# Reading a Nanobody Interface, One Edit at a Time

An aspartate on one helix of the target is the feature to notice first: in the starting model it is the only target residue held by a salt bridge, to an arginine on the binder. The target is an RNA-binding protein from Desulfuromonadaceae, and the binder is a nanobody. The structures and the outcomes below are all computed, not measured, and real binding may differ.

Target sequence: MLVDFYVGNIAFETTEEELQKLFEVAGKVRSIHMITDHQTGQFKGCAYVKMADVKVREVVDTLDGALLGPRKIEVSEARPQKPGPPARPGSGKKPNRPGKRRL

Starting binder sequence: QVQLQESGGGLVQAGGSLRLSCAASGYTSSIIYMGWYRQAPGKEREFVAAIVLEDLTYYADSVKGRFTISRDNAKNTVYLQMNSLKPEDTAVYYCAAQLPKRPPRVYWGQGTQVTVSS

Modelled complex:
């Protein structure tokens, strides 16, 4: 079973190999996609990590907020972006108000 | 719990060297990060250097080429060799360690003063 993770706030000097070594603490890494700017090719400080036979909660609990050099990385499950369900009456929970957002 | 004990700070003239040590004790079996931060008066604590896992090293640009971080795996001890010291390196140096627990927990030492006179 393969699970994808989004990883943010990665220091720009971090290499794919270094990120892989860190994630291997939490389980088997299948692949890493380092996200780059389309025009410049520069690393944008975020990546997708594909892992095999892992539990999402355990990976996130181990690695979200982990220090990698000067930065705490951010780790969450990357789910395929699905088309949103059709808007339904009552499916939105937030008030539609100008200006301020209140909970 | 993890306790961190720094040593090796002091007063040194510009161009001199110091070696800081940080020994981790207590519940150390899963420490994956050890590093150094520093804080000068009136400034925020800033990153200096870190070693991740066994051998991934990181340095702030301001210390690259002058400072070397190393680790004694048998002792859960990290060292910071500081060469070519400048007055701008004057700060309290703090050791940090992190365990991969939920939430990831950072432990800090009490700090050791480094003063570089011109």
């Amino acid at each position: 079973m393969l699970v994808d993770f989004y990883v943010g706030n990665i220091a720009f000097e971090t290499t794919e190999e270094e990120l892989q070594k860190l994630f291997e603490v939490a389980g088997k890494v299948r692949s890493i996609h380092m996200i780059t700017d389309h025009q410049t090719g520069q690393f944008k400080g975020c990546a997708y990590v594909k892992m095999a036979d892992v539990k999402v909660r355990e990976v996130v609990d181990t690695l979200d907020g982990a220090l990698l050099g000067p930065r705490k990385i951010e780790v969450s499950e990357a789910r395929p972006q699905k088309p949103g369900p059709p808007a339904r009456p009552g499916s939105g929970k937030k008030p539609n108000r100008p200006g301020k957002r209140r909970l | 719990q993890v306790q961190l004990q720094e040593s090796g700070g002091g007063l040194v003239q510009a161009g001199g060297s110091l070696r800081l040590s940080c020994a981790a004790s207590g519940y150390t079996s899963s420490i994956i990060y050890m590093g150094w931060y520093r804080q000068a008066p009136g400034k925020e604590r800033e990153f200096v250097a870190a070693i991740v896992l066994e051998d991934l090293t990181y340095y702030a640009d301001s210390v690259k080429g002058r400072f070397t971080i190393s680790r004694d795996n048998a002792k859960n001890t990290v060292y910071l060799q500081m060469n070519s010291l400048k007055p701008e390196d004057t700060a309290v140096y703090y050791c940090a360690a992190q365990l991969p627990k939920r939430p990831p927990r950072v432990y800090w030492g009490q700090g050791t003063q480094v003063t570089v006179s011109s």

Numbering is sequential along each chain. The aspartate is D61, and its partner is the binder's R102, in CDR3. Nearby, CDR3 also reaches the target's T62, D64, G65, A66 and L67. CDR2 covers E18 and K21 on another helix, along with L68 and G69, while Y33 in CDR1 sits over L67 and G69. Each mutant below is compared with the current lead, which at first is the starting design.

1. Y33N/P104L changes two loops at once. In the lead, Y33 lies against the target's L67 and G69 and hydrogen-bonds to the backbone of G69, while P104 in CDR3 rests on D64 and G65. Engineered into the lead, the pair is predicted to loosen binding to the target by a wide margin. The model no longer settles on a trustworthy pose, so there are no new contacts to read. Asparagine is smaller and more polar than tyrosine, which may suit L67 poorly, but the two edits can't be separated here. The lead stays as it was.

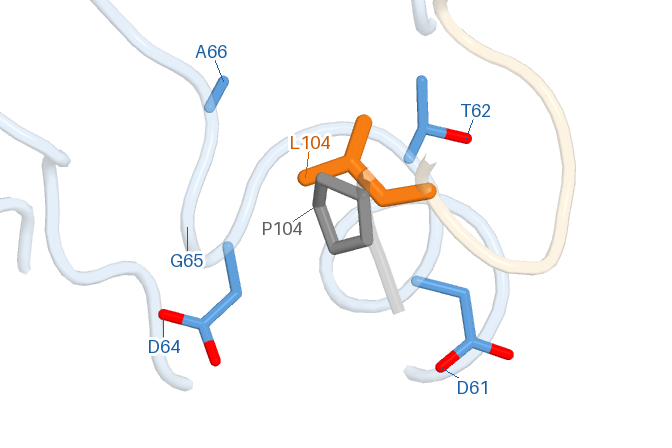
Close-up of P104L near the target's D61, T62, D64, G65 and A66, with the old side chain in gray, the new one in orange and the target's residues in blue. These views use one predicted model apiece and draw its polar contacts as dashes; a bond that most other predictions lack is treated as absent in the text.

2. D55N/R102Y touches CDR2 and CDR3. The binder's D55 only grazes K21, whereas R102 lies on D61 and forms the salt bridge. Adding D55N/R102Y to the binder should make binding weaker. N55 still grazes K21 and Y102 still rests on D61, and I32 in CDR1 picks up a contact with V25. What is missing is the salt bridge, since tyrosine has no positive charge to offer D61, and that is a plausible reason for the drop. Neither edit is kept.

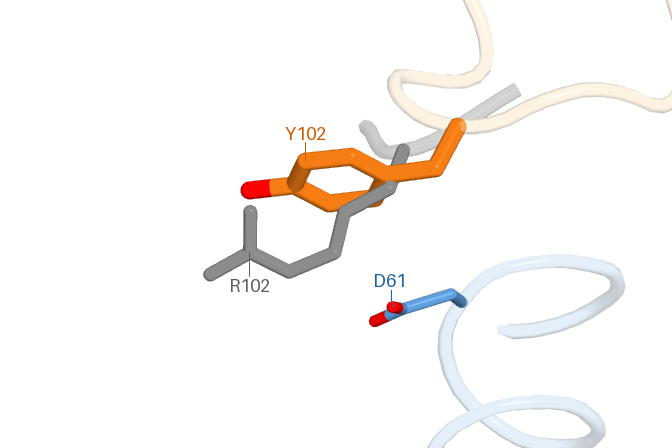
Close-up of R102Y beside the target's D61.

3. R102L/V106Y replaces the same arginine, this time with a greasy side chain, and enlarges V106, a CDR3 residue with only slight contact with the target's L67 and K72. When you put R102L/V106Y into the binder, predicted affinity for the target falls sharply. The pose is too uncertain to show where either new side chain goes. Leucine can't pair with the charge on D61, which may be part of the problem, though the added bulk at 106 could matter too. The starting design remains the lead.

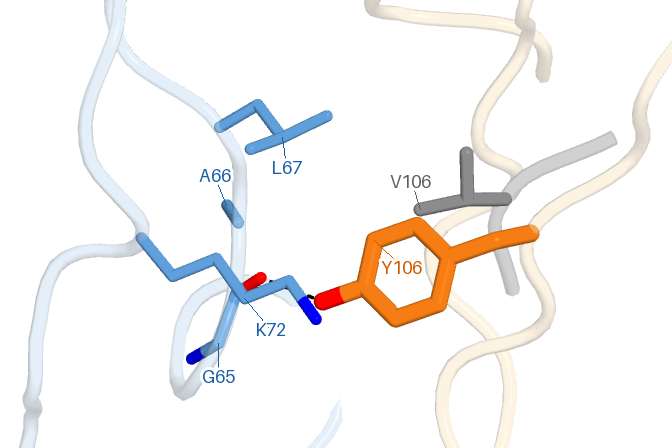
Close-up of V106Y near the target's G65, A66, L67 and K72.

4. Y58R is a single edit in CDR2. Y58 hydrogen-bonds to the target's E18 and lies across L68 and G69. As for Y58R, the binder is expected to end up binding much worse. On paper, a positive charge near E18 sounds attractive, yet the model finds no reliable pose. The likely cost is the aromatic ring, which offered L68 and G69 a surface that a charged, flexible arginine does not. Y58 stays.

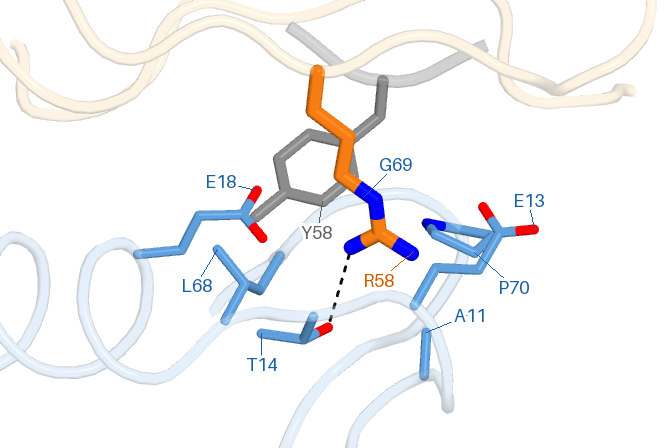
Close-up of Y58R near the target's A11, E13, T14, E18, L68, G69 and P70.

5. L53Y/Y58D alters two CDR2 positions. L53 sits against the target's K21, and Y58 makes the contacts with E18, L68 and G69 just described. The mutant L53Y/Y58D is computed to be strongly affinity-lowering. No dependable arrangement emerges, so the new contacts are unknown. Aspartate at 58 would bring a negative charge toward the negative E18 and also remove the ring, a reasonable suspect, although L53Y may contribute. Both positions revert.

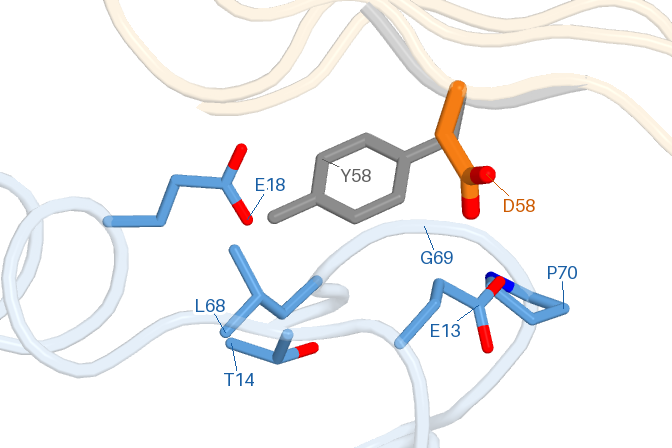
Close-up of Y58D, laid onto the earlier design's pose, near the target's E13, T14, E18, L68, G69 and P70.

6. D55Y/Q98G pairs the lightly engaged D55 with a much busier CDR3 residue. Q98 hydrogen-bonds to the backbone of the target's G65 and L67 and also touches A66 and L67. Engineered into the lead, D55Y/Q98G is predicted to loosen binding to the target severely. The pose is again unclear. Glycine has no side chain with which to make those hydrogen bonds, so Q98G probably hurts, but D55Y is not ruled out. The lead is unchanged.

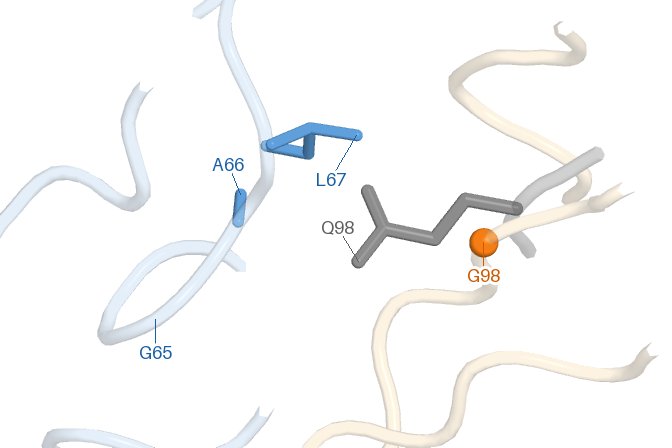
Close-up of Q98G near the target's G65, A66 and L67.

7. L53K/P104L returns to two positions already seen. L53 rests on K21, and P104 on D64 and G65. Adding L53K/P104L to the binder should make binding much weaker. The model can't place the mutant with confidence. Lysine at 53 would set one positive charge near another, K21, which may well repel; how much P104L adds is unresolved. Neither edit goes forward.

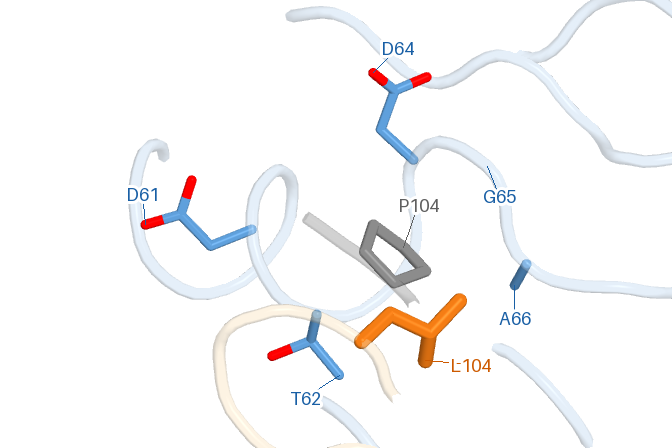
Close-up of P104L near the target's D61, T62, D64, G65 and A66.

8. P100L is a single CDR3 edit. P100 makes one notable contact, with the target's T62. When you put P100L into the binder, predicted affinity for the target rises. L100 now reaches V25, and V106 gains a contact with L67. Swapping proline for a longer, flexible hydrophobic side chain likely lets the loop use V25, a greasy partner on the helix. P100L is carried forward, and this mutant becomes the current lead.

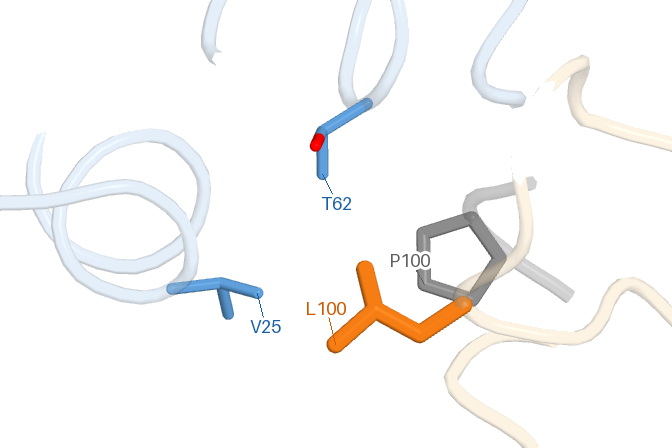
Close-up of P100L near the target's V25 and T62.

9. L53Y/Y58Q is built on the new lead. L53 sits on K21, while Y58 hydrogen-bonds to E18 and covers L68 and G69. As for L53Y/Y58Q, the binder is expected to end up binding worse. Y53 gains ground, touching K21, E24 and V25, and I32 and Y37 pick up contacts with V25 and L67. Q58 keeps its hydrogen bond to E18 but leaves L68 and G69. Y33 shifts from G69 to L68, and Q98 loses its hydrogen bond to G65. Losing the ring at 58 may outweigh the gains, though the edits are not separated. The lead holds.

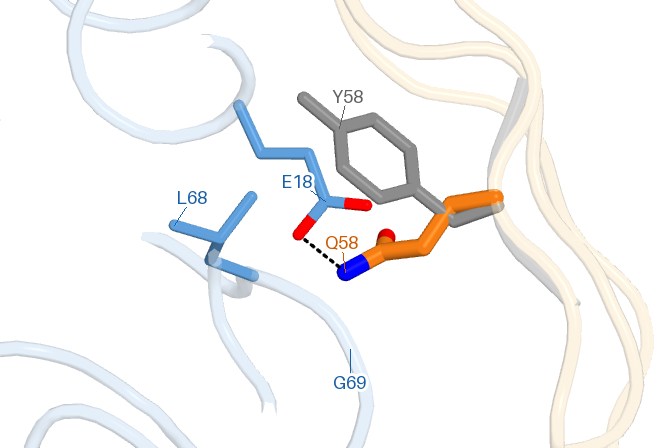
Close-up of Y58Q, with the old binder laid onto the new pose, near the target's E18, L68 and G69.

10. Y33V/R102Y combines a CDR1 edit with one in CDR3. Y33 covers L67 and G69 and hydrogen-bonds to the backbone of G69; R102 holds D61 through its salt bridge. The mutant Y33V/R102Y is computed to be strongly affinity-lowering. No trustworthy pose comes out. Valine is hydrophobic but far smaller than tyrosine and has no ring, while Y102 lacks arginine's charge, so either loss could contribute. P100L remains the only edit in the lead.

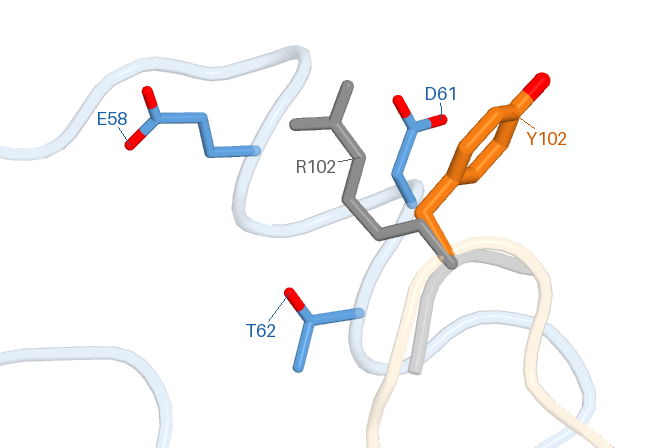
Close-up of R102Y near the target's E58, D61 and T62.

11. Y58F/P103N removes a single hydroxyl in CDR2 and changes a CDR3 proline that only brushes D61. Y58 is the residue bonded to E18 and resting on L68 and G69. Engineered into the lead, Y58F/P103N is predicted to tighten binding to the target. F58 gives up the hydrogen bond but lies against E18, L68 and G69, while N103 makes no lasting contact with the target. A ring without a polar group may suit L68 better, though P103N could also play a part. Both edits are carried forward in the new lead.

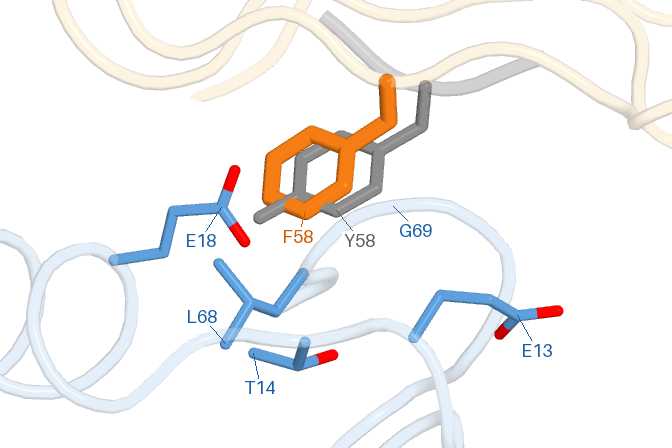
Close-up of Y58F near the target's E13, T14, E18, L68 and G69.

12. Y33N now appears alone. Y33 still spans L67 and G69, with its hydrogen bond to the backbone of G69. Adding Y33N to the binder should make binding weaker. N33 stays on L67 and hydrogen-bonds to its backbone, but no longer reaches G69. L100 also moves, from V25 to A66. Because this is a single edit, the predicted loss belongs to it: a small polar side chain probably covers this patch less well than a ring. Y33 is restored.

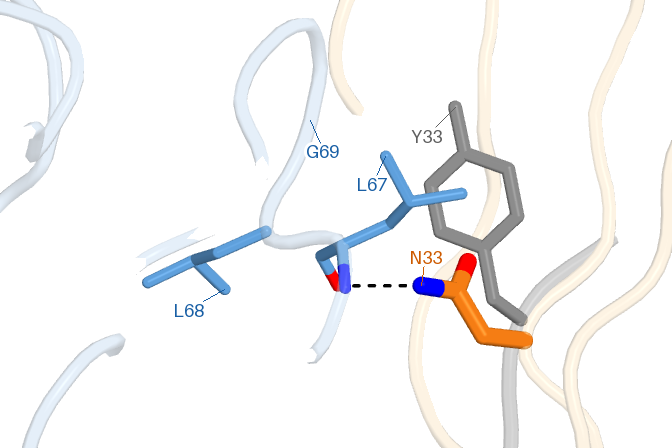
Close-up of Y33N near the target's L67, L68 and G69.

13. Y33F/K101G trims the hydroxyl from Y33, which bonds to the backbone of G69, and strips the side chain from K101, a CDR3 residue that merely skims D61 and T62. When you put Y33F/K101G into the binder, predicted affinity for the target rises. F33 keeps the contacts with L67 and G69 without the hydrogen bond, and G101 still skims the same two residues. F58 adds P70, while V106 lets go of L67. The ring at 33 seems to matter more than its hydroxyl, although K101G may share the credit. Both edits enter the new lead.

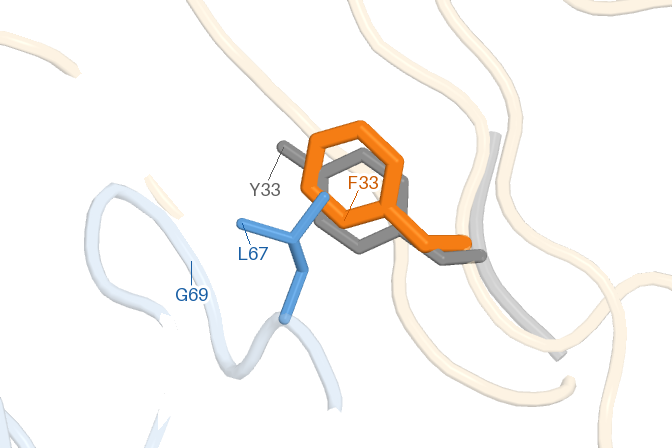
Close-up of Y33F near the target's L67 and G69.

14. L53S is a single CDR2 edit. In this lead, L53 lies against both K21 and V25. As for L53S, the binder is expected to end up binding much worse. The model offers no reliable pose. Serine is small and polar, so it probably can't replace the hydrophobic cover that leucine gives V25 and the length of K21. L53 stays.

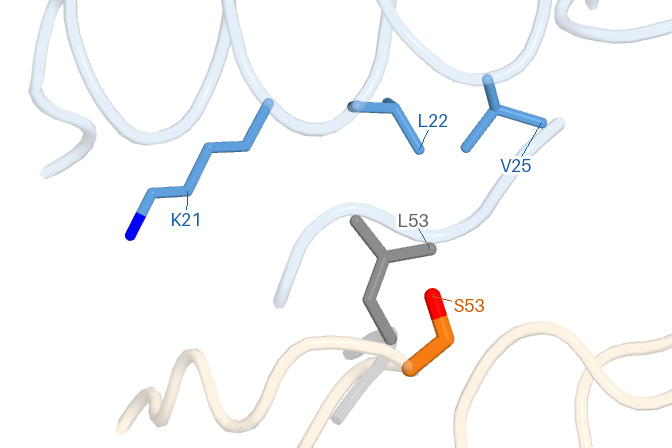
Close-up of L53S, laid onto the earlier design's pose, near the target's K21, L22 and V25.

15. L53F/R102K tests a larger hydrophobic side chain at 53, where leucine touches K21 and V25, and a different positive charge at 102, where arginine bridges to D61. The mutant L53F/R102K is computed to be strongly affinity-lowering. F53 touches K21, L22 and V25, and K102 still rests on D61, but the salt bridge is gone. V52 also loses L68, and F58 loses P70. The wider contact at 53 evidently doesn't make up for these losses, but which edit causes them is unclear. The lead is unchanged.

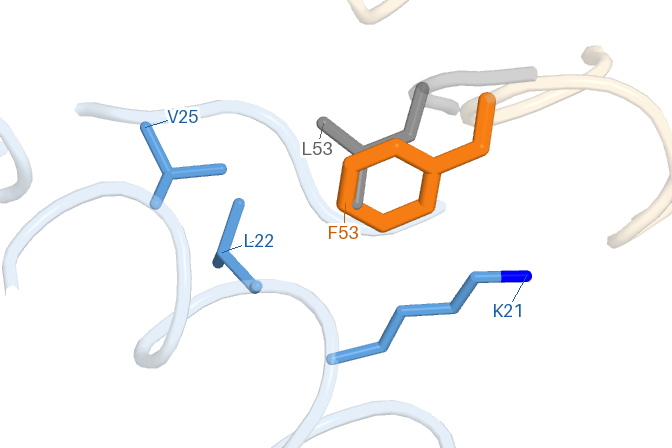
Close-up of L53F near the target's K21, L22 and V25.

16. F58T revisits the position where phenylalanine now lies against E18, L68, G69 and P70. Engineered into the lead, F58T is predicted to loosen binding to the target by a large amount. No dependable pose remains. Threonine is small and has no ring, so it likely leaves much of that four-residue patch uncovered. F58 is kept.

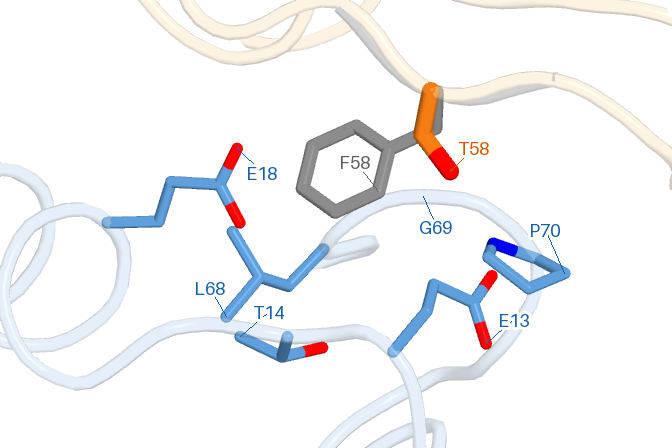
Close-up of F58T, laid onto the earlier design's pose, near the target's E13, T14, E18, L68, G69 and P70.

17. L56Q/F58L changes two CDR2 neighbors on the interface. L56 rests on E18 and K21, and F58 on E18, L68, G69 and P70. Adding L56Q/F58L to the binder should make binding much weaker. The pose can't be trusted, so the new contacts stay unknown. Leucine at 58 is hydrophobic but not aromatic, and glutamine at 56 swaps a greasy side chain for a polar one; either could be to blame. Both edits are dropped.

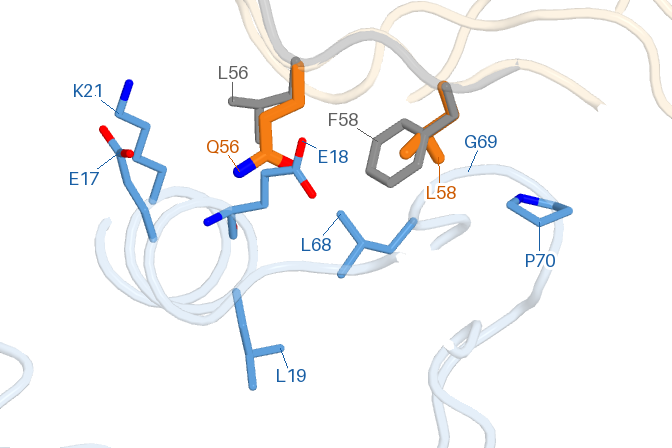
Close-up of F58L and L56Q, laid onto the earlier design's pose, near the target's E17, E18, L19, K21, L68, G69 and P70.

18. G101R/P104E places two charged side chains in CDR3. G101 only skims D61 and T62, and P104 touches G65. When you put G101R/P104E into the binder, predicted affinity for the target roughly holds. R101 rests on T62 and hydrogen-bonds to it, and N103 gains hydrogen bonds to the backbone of T62 and D64 plus contact with G65. In exchange, E104 makes no lasting contact, and R102 loses its salt bridge with D61. The gains and losses may simply offset. With no predicted improvement, the lead keeps G101 and P104.

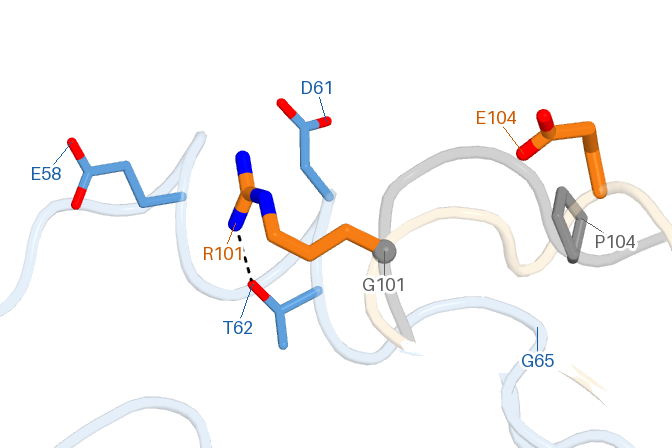
Close-up of G101R and P104E near the target's E58, D61, T62 and G65.

The best design overall is therefore the mutant from paragraph 13, carrying Y33F, Y58F, P100L, K101G and P103N. It is predicted to bind far better than the starting design, and the model is confident of its interface.

Final binder sequence: QVQLQESGGGLVQAGGSLRLSCAASGYTSSIIFMGWYRQAPGKEREFVAAIVLEDLTFYADSVKGRFTISRDNAKNTVYLQMNSLKPEDTAVYYCAAQLLGRNPRVYWGQGTQVTVSS

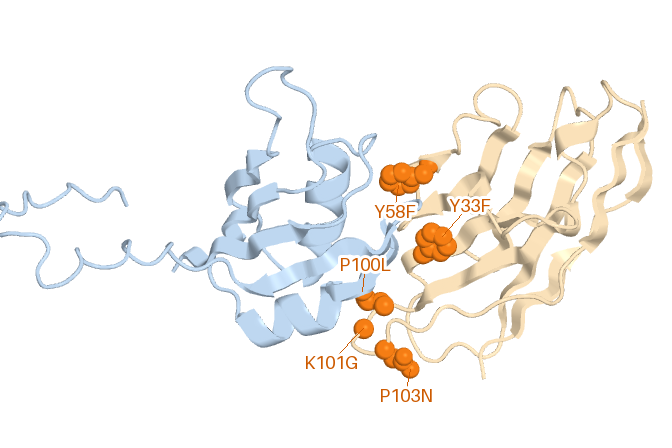
The whole final complex, with the target in pale blue, the binder in pale orange and the side chains that differ from the start shown as orange spheres.

What does this target want from a binder? The predictions favor aromatic rings at 33 and 58. At 33, phenylalanine covers L67 and G69, and asparagine alone is predicted to be weaker; valine also fared badly, though with a partner edit. At 58, phenylalanine covers E18, L68, G69 and P70. Arginine and threonine each failed there alone, and aspartate, glutamine and leucine did so in pairs. Neither ring seems to need its hydroxyl, with the caution that both changes to phenylalanine came with a second edit.

Leucine is the favored choice at 53, against K21 and V25. Serine is the clear one to avoid, while tyrosine, lysine and phenylalanine were tried only in company. Leucine at 100 is the cleanest gain, since P100L was tested alone. Leucine at 56 and glutamine at 98, which bonds to the backbone of G65 and L67, look worth keeping, but each was changed only once, alongside another edit.

At 102, the predictions lean toward arginine facing D61. Tyrosine, leucine and lysine all came with weaker predicted binding, but never alone, and the last mutant lost the salt bridge without a clear penalty. Position 104 is also unsettled: leucine appeared only in poor pairs, while glutamate was tolerated alongside G101R. In short, the predictions favor greasy and aromatic cover over L67, L68 and V25, with a positive charge near D61, and advise against small or polar replacements at 33, 53 and 58.